User: The target is a DUF732 domain-containing protein from Mycobacteriaceae, with this sequence: MSSWGTRLVASAAAAGALLGVGAGTAAAWPTPLTSDQIRYVNSARASFPTDDDTLMLVGSQMCRGLYTGKHAPDVIGEASASYGISPEQAAGVLSAARGSLCTQAPG

The starting design is a 70-residue minibinder: QSLEEKFEEFKEKVKNLSPEEIAELKEKLINEIDDIEEYADYLDKNPDVAKYFPADFDQKLYLKKQAKLQ

A model of the two together, with the target as the first chain:
Amino acid sequence: MSSWGTRLVASAAAAGALLGVGAGTAAAWPTPLTSDQIRYVNSARASFPTDDDTLMLVGSQMCRGLYTGKHAPDVIGEASASYGISPEQAAGVLSAARGSLCTQAPG
Amino acid sequence: QSLEEKFEEFKEKVKNLSPEEIAELKEKLINEIDDIEEYADYLDKNPDVAKYFPADFDQKLYLKKQAKLQ
């Protein structure tokens, strides 16, 4: 029953492994990132290897959770479920976000 | 006007706005958001809108709320 019809062309769309020089006409993020945002995405990518847009969104969601009264376990669990990453990955992203995006967020 | 209606209006307006105009609209929204829990709940349910409201917006809203409590 598992053998037919599916075009499992998992083209490993090579995630553009070009060393991107972000200078010039096209940026990975449609608006210029601040230096704090650049620090965050570079740090968070070690835990969650994805594009800047996704990293900015998950970091924003985590910071918003903290600023609106959630605590780290809830923030981690929600990100893990939403993005299909492990709690360890989500914790690494949260650590990066606290260090750069939301340094004043309650703990 | 409900917070949901304000964000639906925001969604329609940004389709035709420059980045500078979007930033101005966001600054006006800071003054119109009084219930941060409702704000967070809306954005959790609407990730396509949430991209316009990164952590620096949340920080401004948080600080505004803290100033009102003093």

What site does it occupy?

Expert: All structures and outcomes here are computed, not measured. The site centres on the target's helical residues R64, Y67 and T68, with loop residues Q104 and P106 alongside. Binder helix 3 lays I36, Y39, A40 and L43 over target R64 and T68, and the backbone of binder F53 hydrogen-bonds to R64. In binder helix 5, D58 forms a salt bridge with that arginine and joins Q59 and Y62 around target Y67.

User: Each mutant is compared with the incumbent, the best design so far. What does Y62E do to the starting binder?

Expert: It is expected to hurt badly. Y62 in helix 5 rests against target Y67 and P106, ring-shaped surfaces that suit an aromatic partner. With glutamate, the binder cannot be placed reliably, probably because a small charged group makes a poor substitute for that ring.

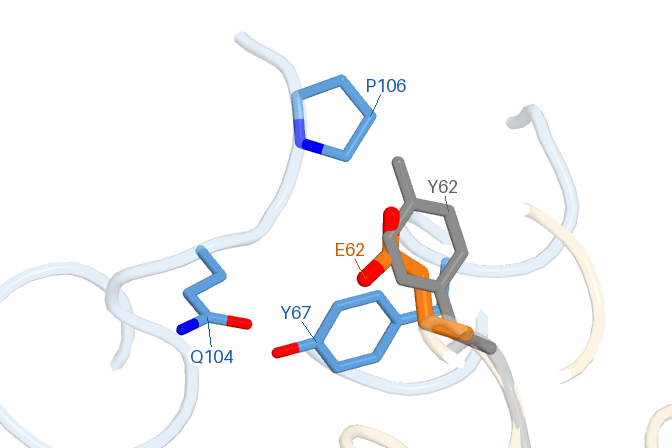
Y62E with target Y67, Q104 and P106, showing the old side chain in gray, the new one in orange and target residues in blue. Dashes in these pictures mark polar contacts in a single prediction; the text counts only contacts that most of the models share.

User: What about D58R?

Expert: This mutant scores far below the incumbent. Binder D58 lies against target R64 and Y67 and pairs with the arginine's positive charge. Reversing its charge likely turns attraction into repulsion, and no dependable binding arrangement emerges.

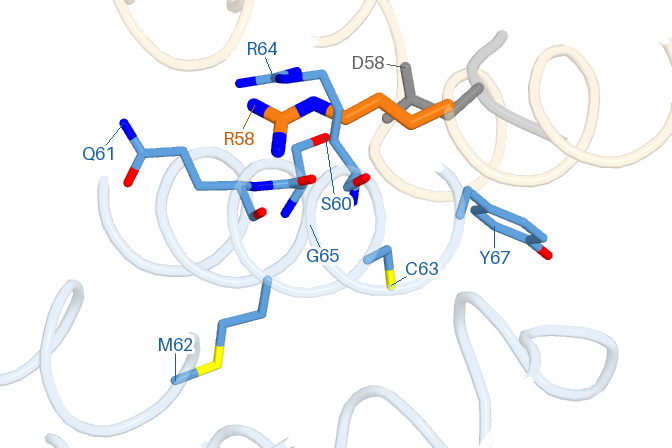
D58R laid onto the earlier design's pose, with target residues including Q61, R64 and Y67.

User: How does L43Q fare?

Expert: It scores below the incumbent. L43 in helix 3 leans on target R64, whose side chain has a hydrocarbon stretch beneath its charged tip. Polar glutamine may cover that stretch less well, though the mutant's placement is too uncertain to show it.

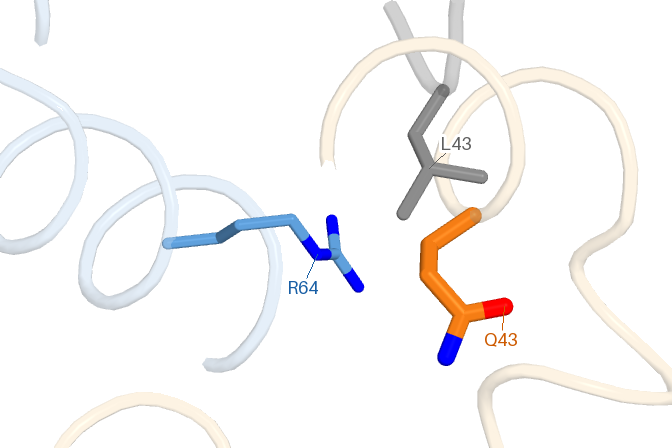
L43Q beside target R64.

User: And K51Y?

Expert: That is expected to hurt. K51 in helix 4 has no consistent target contact in the starting design, yet tyrosine leaves the docking uncertain. The contacts do not explain why.

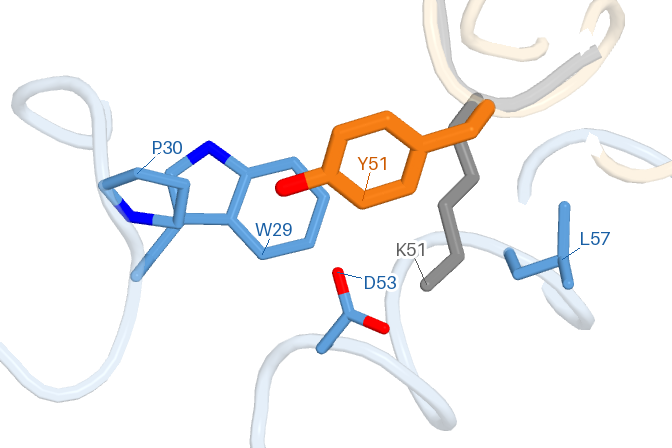
K51Y laid onto the earlier design's pose, with target W29, P30, D53 and L57.

User: What happens with L43D?

Expert: It scores below the incumbent. An acid near target R64 might seem attractive, but the leucine's packing gives way to an unresolved complex. Taken with glutamine, this suggests that binder position 43 needs a nonpolar surface more than a polar or charged group.

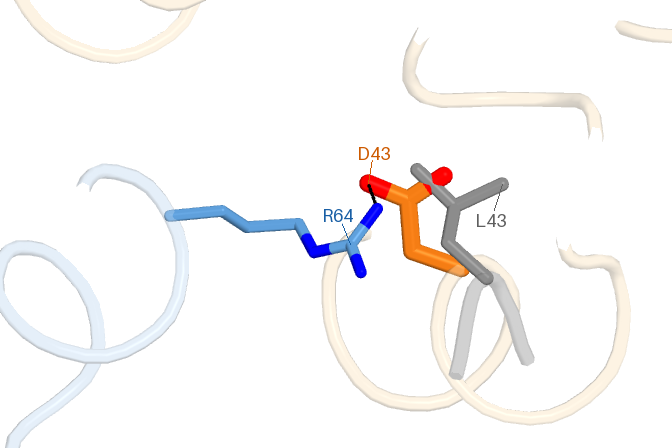
L43D beside target R64.

User: What does A55S do?

Expert: It scores about level with the incumbent and is not carried forward. A55, in a binder loop, only grazes target C63, Y67 and L101. Serine settles against C63 and uses its hydroxyl to hydrogen-bond to the L101 backbone, while binder K51 gains contact with target W29. These additions bring no clear predicted benefit.

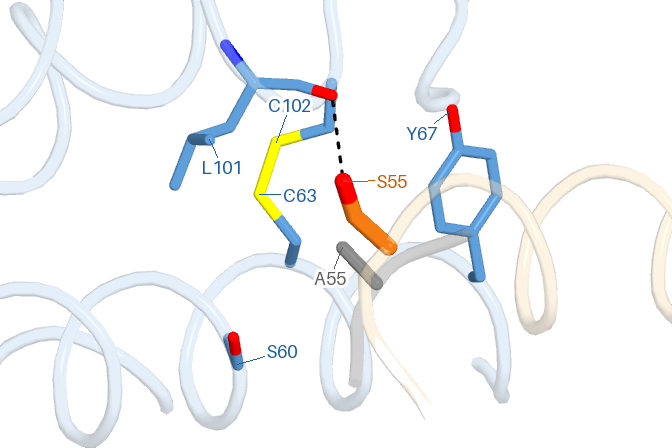
A55S with target S60, C63, Y67, L101 and C102.

User: How about Y39F?

Expert: The mutation is expected to hurt. Y39 in helix 3 lies along target R64. Phenylalanine keeps the ring and drops only the hydroxyl, yet the binder's position becomes uncertain. The hydroxyl therefore seems useful, although no hydrogen bond to the target accounts for it.

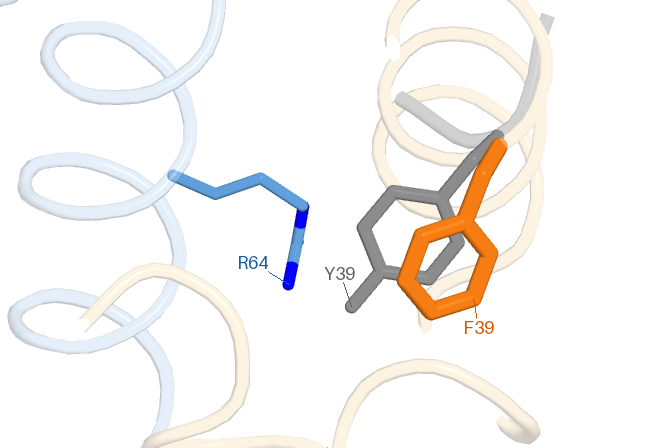
Y39F laid onto the earlier design's pose, with target R64.

User: And A55G?

Expert: Glycine scores below the incumbent. Alanine's light touch on target C63, Y67 and L101 gives way to a complex with no trustworthy geometry. Since serine is tolerated, glycine may make the binder loop too flexible or remove a useful bit of bulk.

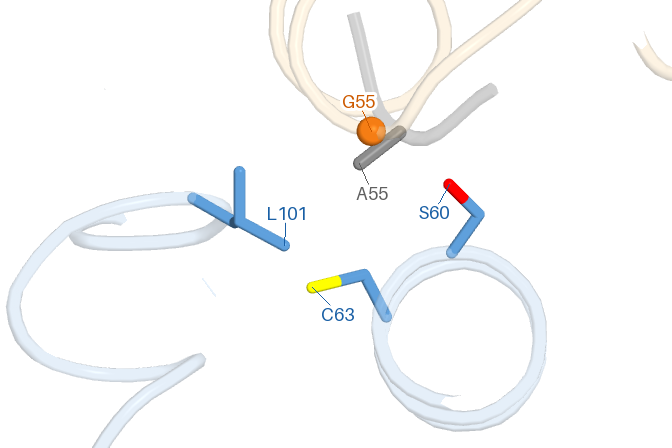
A55G with target S60, C63 and L101.

User: What comes of E27D?

Expert: It is expected to help, and this mutant becomes the incumbent. Position 27 in binder helix 2 makes no lasting target contact with either acid. Elsewhere, binder K51 now rests on target W29. Shortening the side chain may subtly adjust the fold, but A55S gains the same W29 contact without benefit, so the cause is unclear.

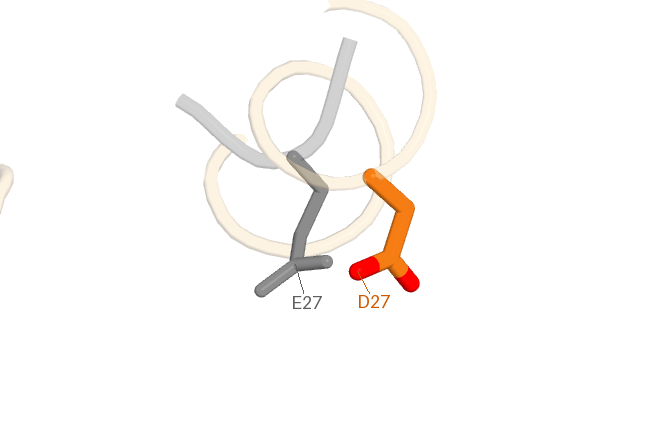
E27D, with no target residue close enough to draw.

User: With E27D in place, what does K26A do?

Expert: It scores above the incumbent and is kept, giving K26A/E27D. Neither lysine nor alanine at this helix 2 position steadily engages the target, and a contact between binder A55 and target C63 is lost. Alanine favors helices and might stabilize the binder, but the interface itself offers no explanation.

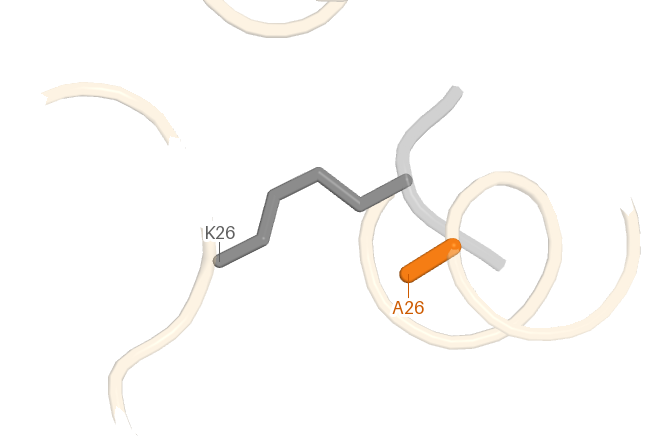
K26A, with no target residue near enough to show.

User: How does Q59E compare?

Expert: It scores far below the new incumbent. Q59 in helix 5 sits against target Y67. Glutamate keeps that contact and reaches target Q104, and binder A55 regains target C63. However, binder Y39 loses its hold on target R64 and T68. The two side chains are nearly the same shape, so the added charge is the likely problem.

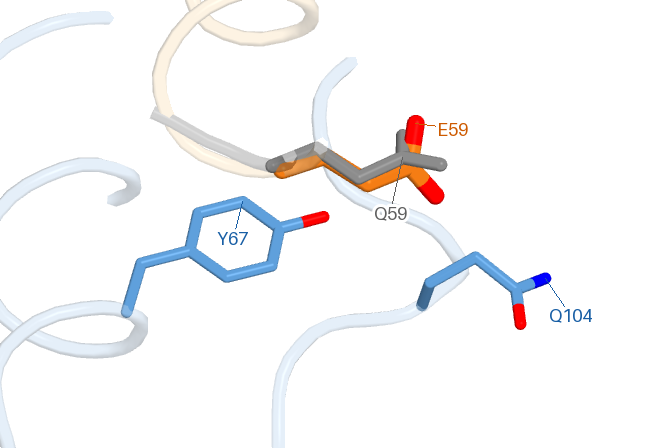
Q59E with target Y67 and Q104.

User: What about the opposite charge, Q59R?

Expert: This is also expected to hurt greatly. Arginine likewise touches target Y67 and Q104, but the binder shifts, and its Y39 again leaves target R64 and T68. Both charges fare poorly, suggesting that this spot prefers a neutral side chain.

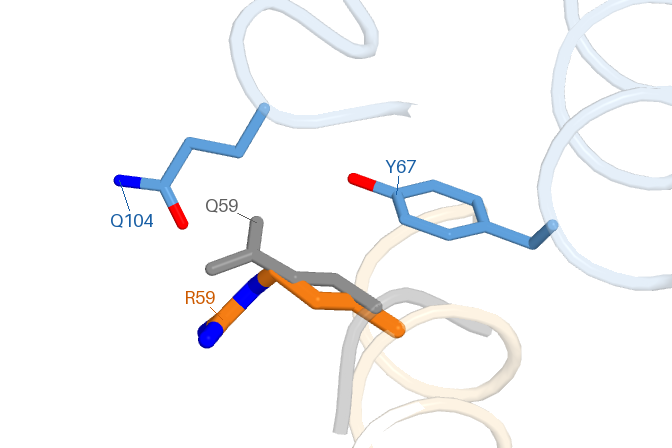
Q59R with target Y67 and Q104.

User: What is the result for D56E?

Expert: It scores below the incumbent. Neither acid at this binder loop position holds a target contact. Even so, binder D58 loses its salt bridge to target R64 and binder Y39 parts from target R64 and T68, while binder I36 picks up target Y67. The shorter aspartate may help shape the loop leading into helix 5.

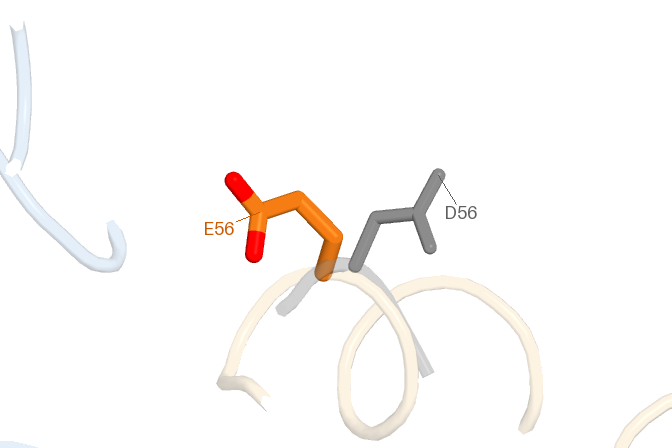
D56E, with no target residue within drawing range.

User: And D58I?

Expert: Isoleucine is expected to hurt severely. It still lies against target R64 and Y67 but cannot form aspartate's salt bridge. The binder moves, its Y39 loses target R64 and T68, and its A40 loses T68 too. Together with D58R, this suggests that position 58 needs its negative charge and that packing alone is insufficient.

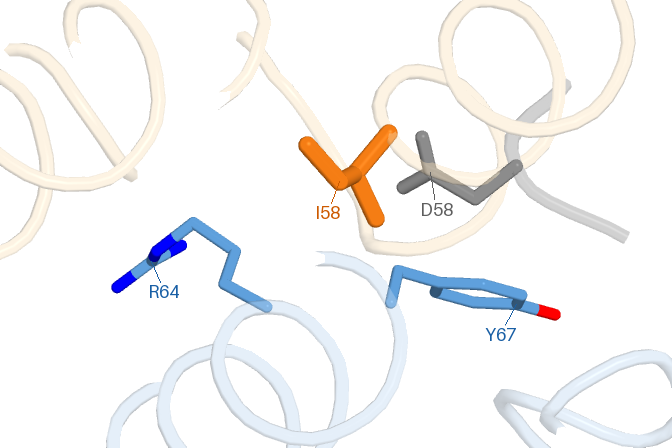
D58I with target R64 and Y67.

User: How does D44E turn out?

Expert: The mutant scores far below the incumbent. In that incumbent, D44 in helix 3 forms its own salt bridge with target R64. Glutamate preserves the charge, yet no reliable docking results. Its extra methylene plausibly puts the carboxylate out of position, so reach appears to matter as well as charge.

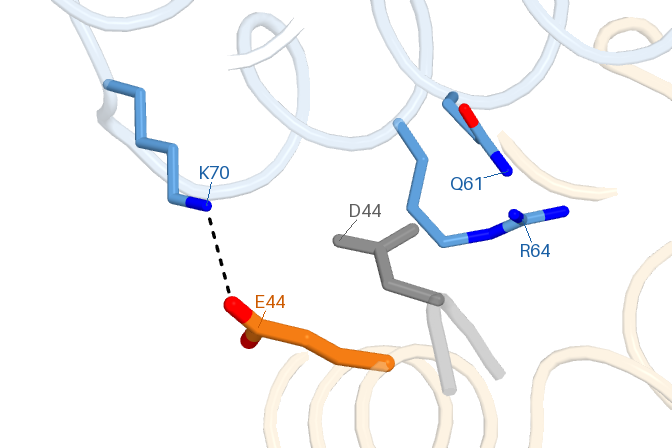
D44E with target Q61, R64 and K70.

User: What does P47T do?

Expert: It is expected to hurt substantially. P47 in helix 4 nestles against target L57, whereas threonine only brushes target L57 and Q61. Binder Y39 loses target R64 and T68, although binder A55 gains target C63. Proline probably supplies both a nonpolar surface for the leucine and a rigid backbone.

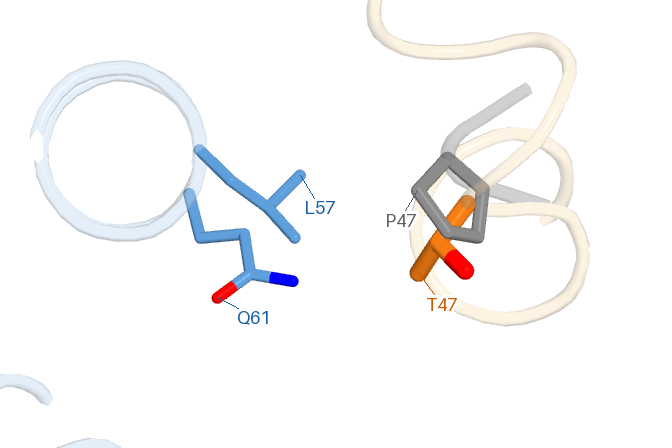
P47T with target L57 and Q61.

User: What about F57Y?

Expert: Tyrosine scores far below the incumbent. Neither ring at this helix 5 position makes a sustained target contact, but the binder repositions, with its Y39 losing target T68 and its A55 gaining target C63. The added hydroxyl may disturb packing inside the binder and so affect the interface indirectly.

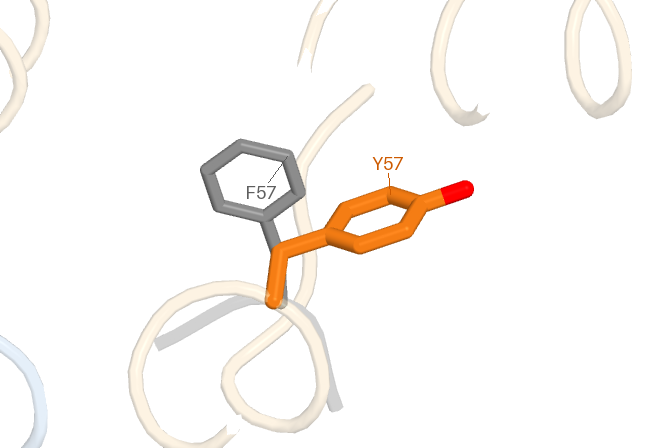
F57Y, with no target residue close enough to appear.

User: And E37D?

Expert: It is expected to help and is carried forward. E37 in helix 3 has no stable target contact, while aspartate just skims target T68. The shorter acid may fit the edge of the site better, though so faint a contact is thin evidence for a cause.

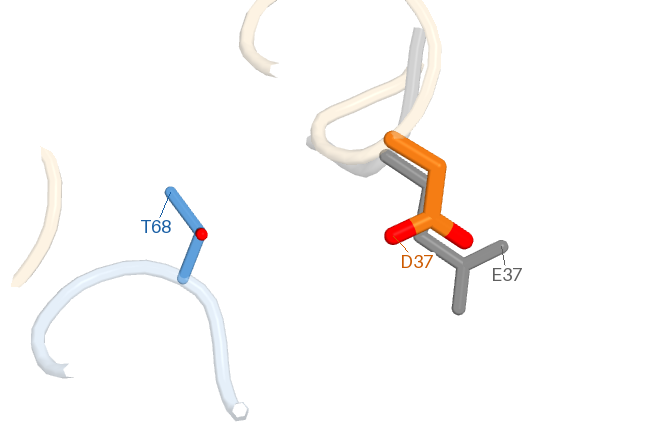
E37D beside target T68.

User: Which design is best overall?

Expert: K26A/E27D/E37D scores far above the starting design, and its interface is predicted with confidence. Its sequence is: QSLEEKFEEFKEKVKNLSPEEIAELADKLINEIDDIDEYADYLDKNPDVAKYFPADFDQKLYLKKQAKLQ

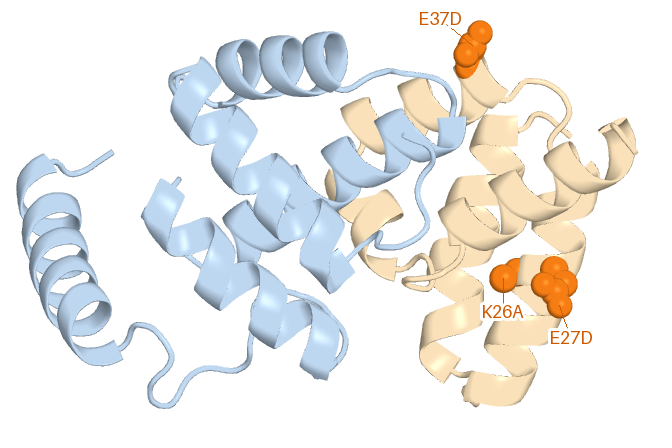
The whole final complex, with the target in pale blue, the binder in pale orange and the side chains changed by K26A/E27D/E37D as orange spheres.

User: What does this target want from a binder?

Expert: The predictions favor surrounding target R64 with short acids at binder positions 44 and 58, nonpolar leucine at 43 and tyrosine at 39. Y39 loses contact in several poorly scoring mutants, although that alone does not establish cause. Around target Y67, they favor neutral glutamine at binder position 59 and an aromatic ring at 62, which also covers target P106. Proline at binder position 47 suits target L57. Binder I36 and A40 cover target T68, and binder K51 and Y52 meet the target's W29 and P30 loop, but of these only K51 is tested, and it is preferred to tyrosine.

Behind that surface, the predictions favor binder A26, D27 and D37, along with keeping D56, F57 and alanine or serine at 55. They disfavor removing the acid at 58, adding charge at 59, putting glutamate at 62, making 43 polar and placing glycine at 55. Conservative swaps also call for care, since a single methylene at 44 or 56, or a hydroxyl removed at 39 or added at 57, is expected to hurt.